# Tuning a nanobody against an anti-sigma F factor antagonist

The target is the anti-sigma F factor antagonist from Bacillales Family X. Incertae Sedis.

Target sequence: MFALETEKRDQVLIVRLSGELDHHTAPELRTALDRAIDGDGVRDIVLNLSALSFMDSSGIGVLLGRYKKVQSVGGRLVVCGLGPTVRRIFELAGLLKILTVAASEAEALDALGVA

Starting nanobody, numbered sequentially rather than by an antibody scheme: QVKLEESGGGLVQAGRSLRLSCAASEHSSSILTMGWFRQAPGKERESVAVIIVIVGSTSYADSVKGRFTISRDNAKKTLYLQMNSLKPEDTAVYYCAALSVRTLEYDSWGQGTQVTVSS

Predicted structure:
Amino acid sequence: MFALETEKRDQVLIVRLSGELDHHTAPELRTALDRAIDGDGVRDIVLNLSALSFMDSSGIGVLLGRYKKVQSVGGRLVVCGLGPTVRRIFELAGLLKILTVAASEAEALDALGVA
Amino acid sequence: QVKLEESGGGLVQAGRSLRLSCAASEHSSSILTMGWFRQAPGKERESVAVIIVIVGSTSYADSVKGRFTISRDNAKKTLYLQMNSLKPEDTAVYYCAALSVRTLEYDSWGQGTQVTVSS
């Protein structure tokens, strides 16, 4: 079952996904991130995928769209916690050359200057 | 499963051009890449050109780089291979294929279309 949990630290939103990110569940992620960026004062996003077991091209599209949206407001989106299956999907979809990837939430927060 | 059907093959003189088309039965969010492969008589199937669907980046075998162009029309669910400056060495059966996000392998293939380049 897909689940989305959030934790806000100042202008940084930590988003933790579990389950599968596909055409049924991707709209929930899009809505949550858009609200945070547009209305909740969030500039930077840490997207923790460590409990995500699968992602398809619908999920990839939402990820890339929100990556570009965060950049447009001067922020950064950092992805972390890629398991083997999702990492392989990222490789085959060409995402490792586009997205900033950290090993963990701690590393992602360090990269954003939030210690 | 995506059904793939190639067209556009035939007999052509060296130095001329052909455009191959691959019609997909349905646009699927489970496809990560699509590509053209070929198999000449007595040889193993080889990758010719690949496109990464969501980001649009392409790659080519060294033997066709600069001569062949892969492209995709999302609205028509069609993959193309423009083959310019054809050589007799390009003679082969050409296959369209799609890489599945579920299997992480090319598991959808067309039946192939014959391209024959005469000198």

Every structure and every verdict on binding here is a prediction from a modelled interface, not a measurement.

## The three loops and the surface beneath them

What happens when the binder's CDR1 takes S28V, I31P and L32N together? The mutant underperforms the starting design in silico by a wide margin. Originally, binder Leu32 rests against the target's hydrophobic Ile89 and Leu92, Ile31 grazes target Ser57, and Ser28 has no lasting contact. Afterwards, the model cannot place the nanobody reliably. A polar asparagine may suit that greasy patch poorly, or proline may distort the loop, but the effects cannot be separated. The starting sequence remains the working design.

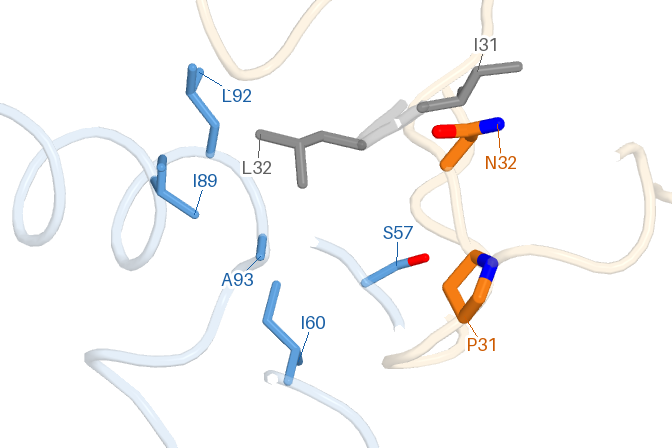
L32N and I31P, laid onto the earlier design's pose, with old side chains in gray, new ones in orange, and target Ser57, Ile60, Ile89, Leu92 and Ala93 in blue. In every panel, a dashed line is a polar contact in that particular model; the discussion ignores those that don't recur across predictions.

How does R102N in CDR3 fare? It is expected to reduce affinity. Binder Arg102 forms a salt bridge with target Glu20 and lies against target Phe54. Asparagine has neither arginine's charge nor its long stem, and either loss could matter. The mutant's position on the target is too uncertain to say which.

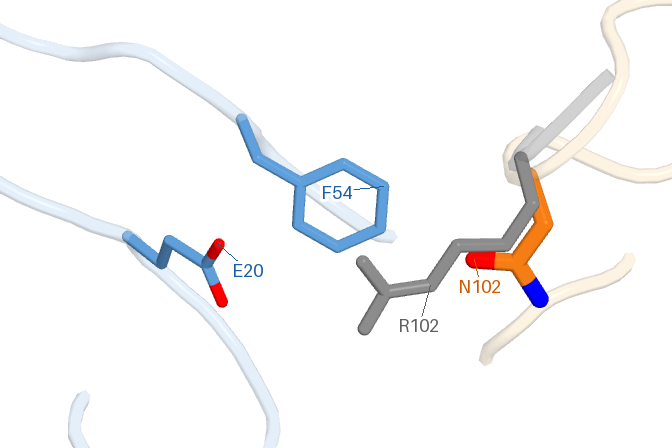
R102N beside target Glu20 and Phe54.

What does V55Y do in CDR2? By the model, it makes the nanobody less likely to bind. Binder Val55 only brushes target Leu64, Ala93, Leu95 and Ile98. Tyrosine reaches further, pressing against Leu64 and Ile98 and hydrogen bonding to the target backbone at Ala93 and Gly94. These contacts do not explain the decline, a reminder that a busier interface need not be a better one.

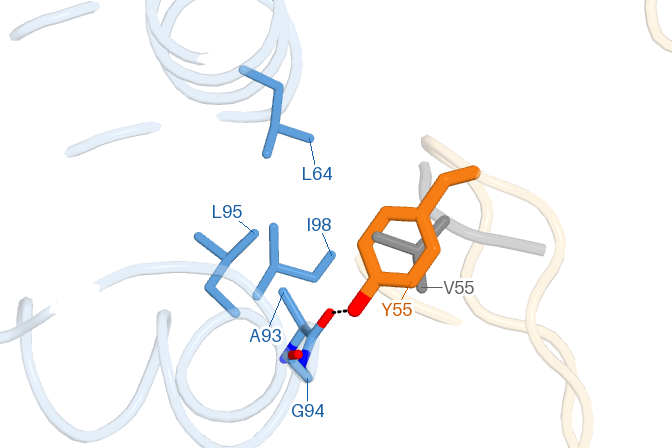
V55Y among target Leu64, Ala93, Gly94, Leu95 and Ile98.

And L32F alone, in CDR1? This mutant is far less likely to bind, by the model. Leucine's fit against target Ile89 and Leu92 gives way to a complex with no dependable arrangement. Phenylalanine is hydrophobic too, so the likely problem is shape: a broad, rigid ring may not fit where leucine does.

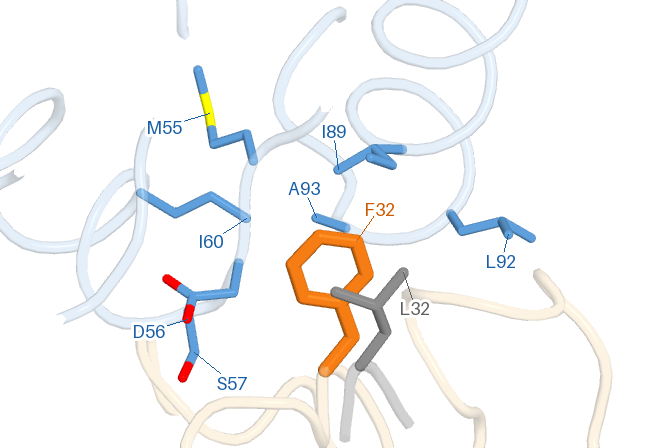
L32F with nearby target residues, including Asp56, Ile60, Ile89 and Leu92.

What comes of combining L32Y in CDR1 with I52L and I54P in CDR2? A large drop in affinity is expected. In the working design, binder Leu32 meets target Ile89 and Leu92, Ile52 meets target Ala93, and Ile54 meets target Ile60, all on helices. The mutant finds no convincing way to sit there. Tyrosine may share phenylalanine's difficulty at position 32, though the reshaped CDR2 could also be responsible.

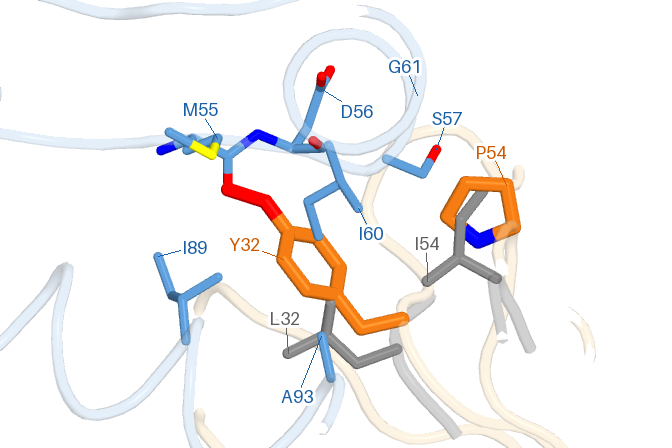
L32Y and I54P near target Asp56, Ser57, Ile60, Ile89 and Ala93.

## CDR3 and the edge of CDR1

How does CDR3 respond to V101L? The mutant underperforms badly in silico. Binder Val101 nestles where the target's loop residues Phe54 and Asp56 meet helical Ile89. Leucine is only one carbon larger, yet no trustworthy complex emerges with it, which suggests there is little room for a longer side chain.

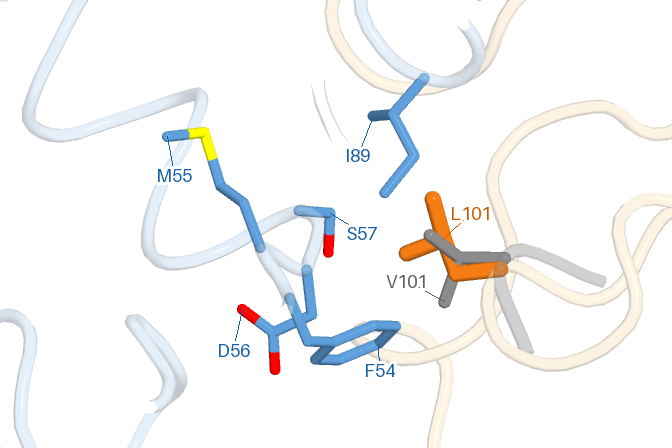
V101L facing target Phe54, Met55, Asp56, Ser57 and Ile89.

What about L99F, in the same loop? The model rates this mutant less likely to bind. Binder Leu99 leans on target Leu92, a natural pairing of aliphatic side chains. With phenylalanine the binding geometry becomes uncertain, perhaps because the ring is harder to accommodate against the helix.

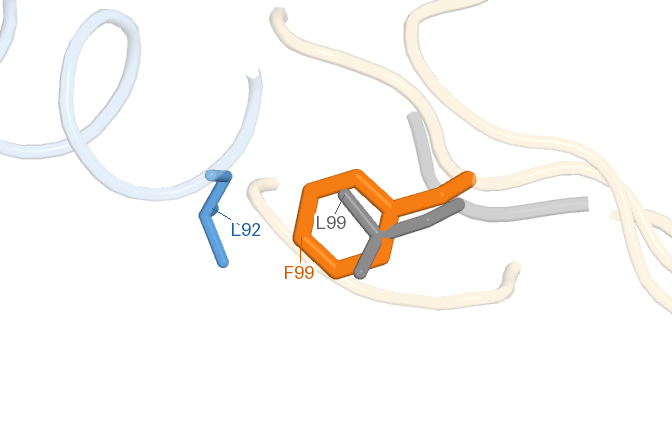
L99F next to target Leu92.

Does S30G in CDR1 shift the prediction? It performs about level with the working design in silico, and Ser30 stays. Neither serine nor glycine holds a contact with the target here, so removing the hydroxyl appears to take nothing from the interface.

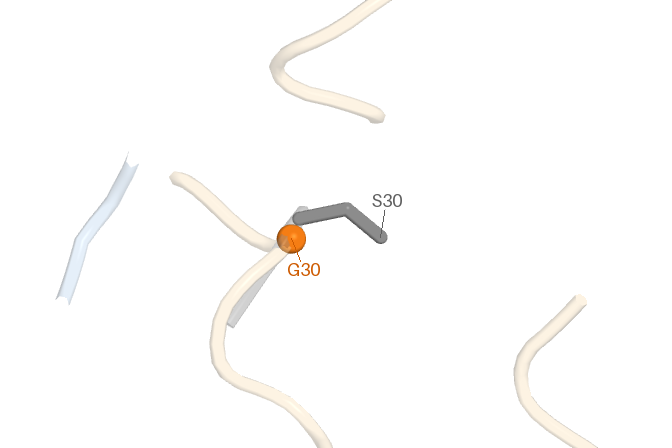
S30G, with no target residue close enough to be drawn.

What is the effect of L104I in CDR3? It is expected to reduce affinity sharply. Binder Leu104 lies along target Arg88 and Leu92, whereas the mutant cannot be positioned with any assurance. Isoleucine has the same atoms but branches closer to the backbone, which may alter its reach or the shape of the loop.

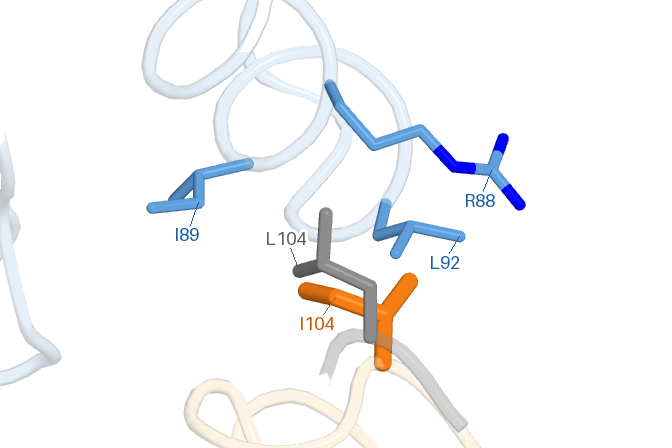
L104I alongside target Arg88, Ile89 and Leu92.

## The patch around target Ile89, Leu92 and Ala93

Where does I52A in CDR2 lead? The mutant outperforms the working design in silico by a wide margin and takes its place. Alanine still touches target Ala93, as isoleucine does, and new contacts appear elsewhere: binder Ile31 gains a backbone hydrogen bond to target Ser57, and binder Ile54 now rests on that serine too. A plausible reading is that the bulkier residue props the surfaces apart, and trimming it lets its neighbours settle in.

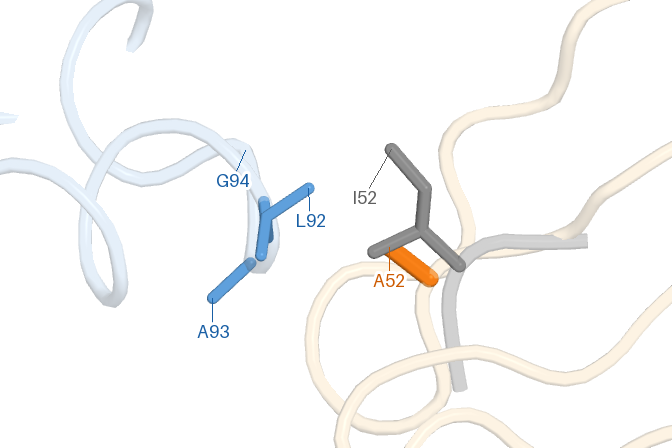
I52A opposite target Leu92, Ala93 and Gly94.

What follows from V101A in CDR3? It is expected to enhance affinity, and it joins I52A in the working design. Binder Ala101 keeps valine's contacts with target Phe54 and Asp56 while giving up the one with Ile89. Together with the leucine result, this points to a cramped spot where an easy fit matters more than extra hydrophobic surface.

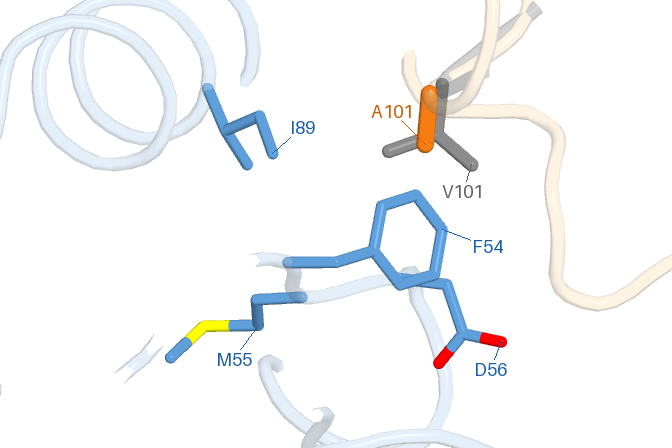
V101A with target Phe54, Met55, Asp56 and Ile89.

How do L32M, I54Y and L99T, one in each CDR, behave together? They leave the nanobody far less likely to bind, by the model. Binder Met32 keeps target Leu92 but trades Ile89 for Asp56 and Ile60. Tyr54 still meets target Ser57 and Ile60, and Thr99 still meets target Leu92.

The surroundings shift as well. Binder Thr33 gains a hydrogen bond to the backbone of target Leu92, Val55 reaches target Gly94, Ala101 exchanges target Asp56 for Ile89, and Ile31 loses its backbone bond to target Ser57. The nanobody seems to sit differently, though no single change can be blamed, and none is kept.

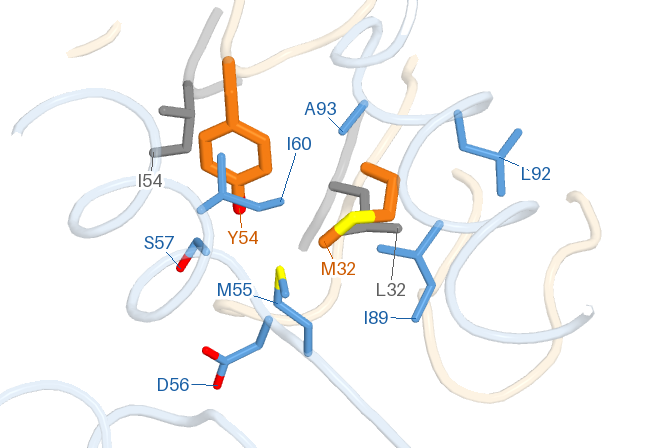
L32M and I54Y amid target Asp56, Ser57, Ile60, Ile89 and Leu92.

What if the binder takes L32Y in CDR1 with A52L and S57K in CDR2? Predicted affinity falls steeply. Before the changes, Leu32 sits on target Ile89 and Leu92, Ala52 on target Ala93, and the binder's own Ser57 skims target Gly94. Afterwards there is no reliable structure to inspect. A ring at 32 and renewed bulk at 52 are both suspects, given the earlier single changes, while lysine's part is unknown.

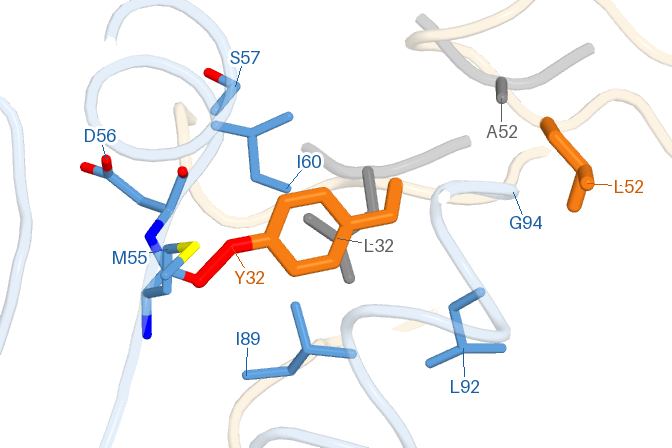
L32Y and A52L near target Asp56, Ile60, Ile89, Leu92 and Gly94.

How does L99D in CDR3 compare? It underperforms the working design in silico. Aspartate hardly reaches target Leu92, which leucine covers, and binder Ile31 loses its backbone hydrogen bond to target Ser57. A short, charged side chain is probably a poor partner for this nonpolar surface. Since phenylalanine also falls short, the position seems to care about both shape and hydrophobicity.

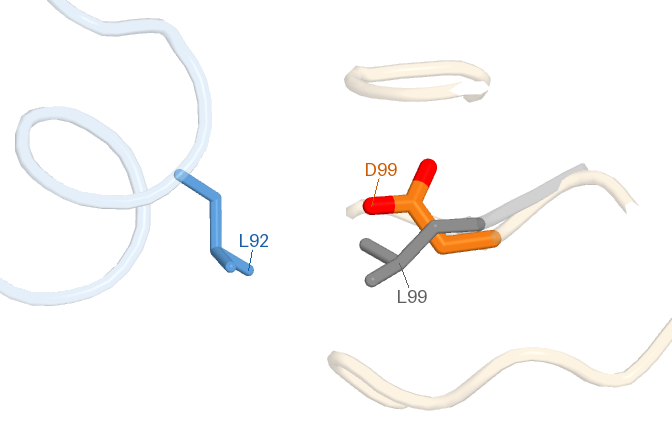
L99D beside target Leu92.

## Around target Glu20, Phe54 and Ser57

What does S29R bring to CDR1? By the model, the mutant is less likely to bind. Binder Ser29 hydrogen bonds to target Asp56 and makes backbone hydrogen bonds with target Ser57. Arginine preserves the Ser57 bonds and reaches target His23, but forfeits the bond to Asp56. Meanwhile, binder Ile31 loses its bond to target Ser57 and Ala101 leaves target Asp56, although Thr33 gains a bond to the backbone of target Leu92. A small hydroxyl apparently serves this network better than a long, charged side chain, even beside an aspartate.

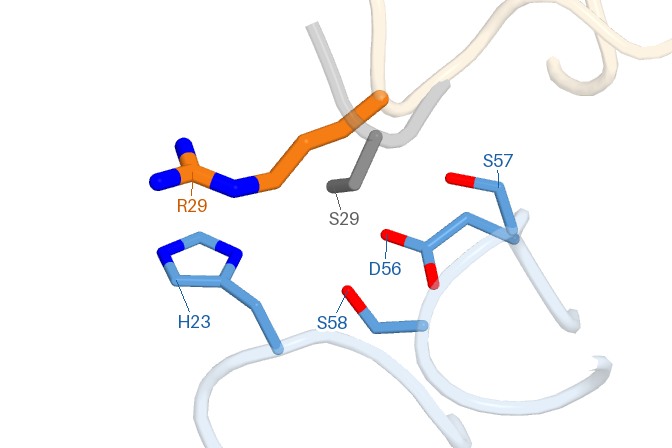
S29R with target His23, Asp56, Ser57 and Ser58.

How does R102K in CDR3 turn out? Expected affinity is essentially unchanged, and the working design keeps arginine. Lysine still lies against target Phe54 but makes no salt bridge to target Glu20. That suggests the bridge itself is dispensable when a long, positively charged side chain still covers the ring.

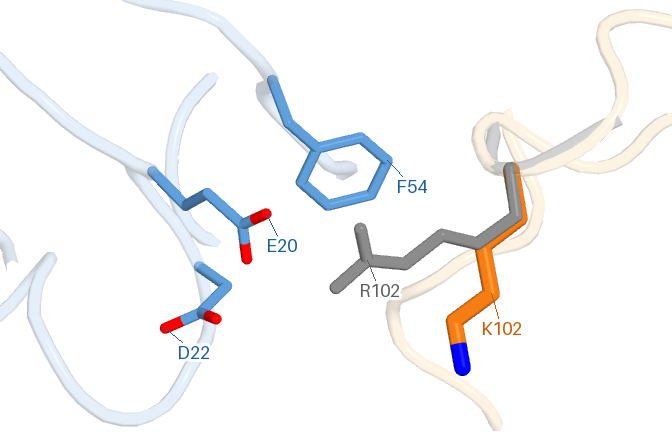
R102K near target Glu20, Asp22 and Phe54.

What results from S28K and T33V in CDR1 plus I54V in CDR2? This mutant is more likely to bind, by the model, and becomes the working design. Binder Thr33 only grazes target Leu92, while valine, with a methyl in place of the hydroxyl, settles against it. Val54 retains isoleucine's contacts with target Ser57 and Ile60, and Lys28, like serine, has no consistent partner. The new hydrophobic contact is a tempting explanation, but none of these changes is tested alone.

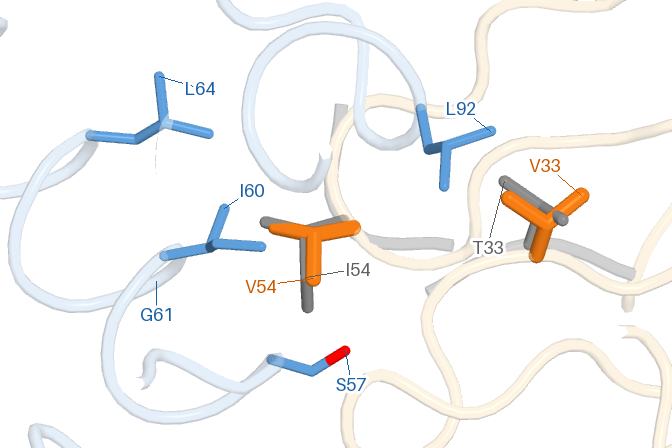
I54V and T33V with target Ser57, Ile60, Gly61, Leu64 and Leu92.

And R102G in CDR3? It is expected to reduce affinity greatly. Without a side chain, this binder position loses the salt bridge to target Glu20 and nearly all contact with target Phe54. Lysine does without that bridge at little predicted cost, so the uncovered ring is the likelier cause, perhaps compounded by lost charge and a floppier loop. The shortfall with asparagine fits the same reading.

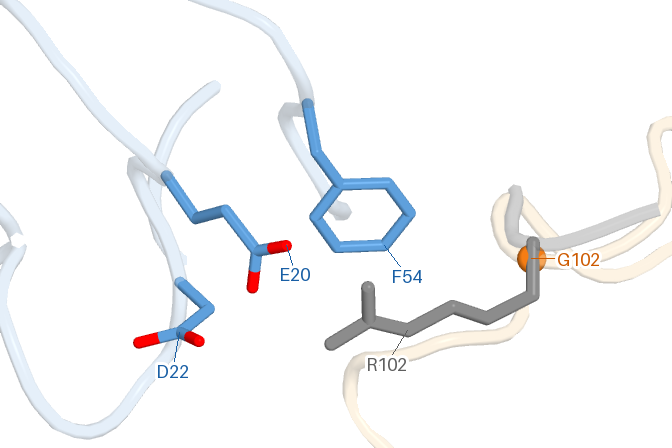
R102G facing target Glu20, Asp22 and Phe54.

What does I31T do in CDR1? The mutant roughly matches the working design in silico, so Ile31 is retained. Both residues make the backbone hydrogen bond to target Ser57, which suggests that the position of the main chain counts for more here than the choice between these side chains.

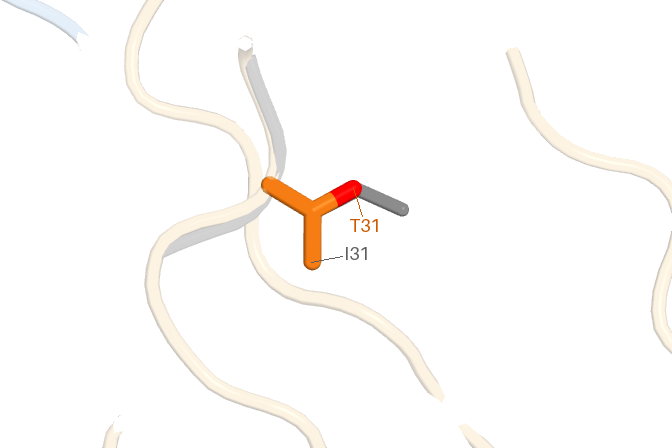
I31T, with no target residue near enough to be shown.

## The whole interface

The best design overall carries S28K, T33V, I52A, I54V and V101A. It far outperforms the starting nanobody in silico, and its interface is predicted with confidence.

Its sequence: QVKLEESGGGLVQAGRSLRLSCAASEHKSSILVMGWFRQAPGKERESVAVIAVVVGSTSYADSVKGRFTISRDNAKKTLYLQMNSLKPEDTAVYYCAALSARTLEYDSWGQGTQVTVSS

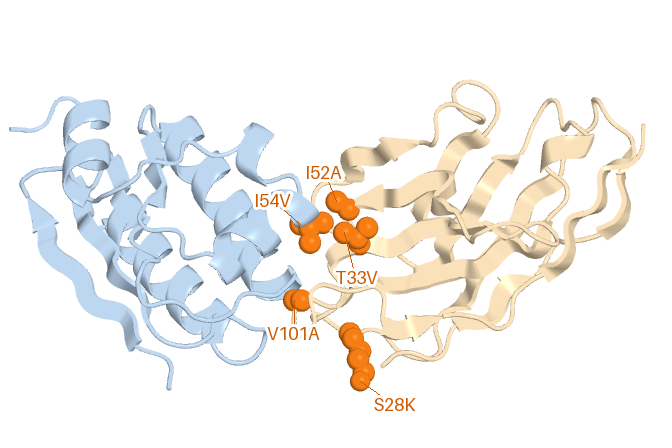
The whole final complex, with the target in pale blue, the binder in pale orange and the side chains that differ from the start as orange spheres.

What does this target want from a binder? Against its helices, the predictions favor aliphatic side chains of particular shapes. Binder Leu32 meets target Ile89 and the loop residue Asp56, Leu99 and Val33 meet target Leu92, and Leu104 lies along target Arg88. In CDR2, Val54 covers target Ser57 and Ile60, and Val55 reaches target Ile98. At binder positions 52 and 101, the model prefers small alanines, facing target Ala93 and the target's Phe54 and Asp56 respectively.

On the polar side, the predictions favor serine at binder position 29 to hydrogen bond with target Asp56, and a CDR1 that keeps the backbone bonds from positions 29 and 31 to target Ser57. Binder position 102 does best with a long, positive side chain across target Phe54, either arginine, which also pairs with target Glu20, or lysine.

The predictions argue against aromatic rings at binder positions 32, 55 and 99, extra bulk at 52 or 101, arginine at 29, aspartate at 99, isoleucine at 104, and short residues at 102. Overall, they favor compact hydrophobic side chains that appear to let the loops lie close, with the CDR1 hydrogen bonds intact.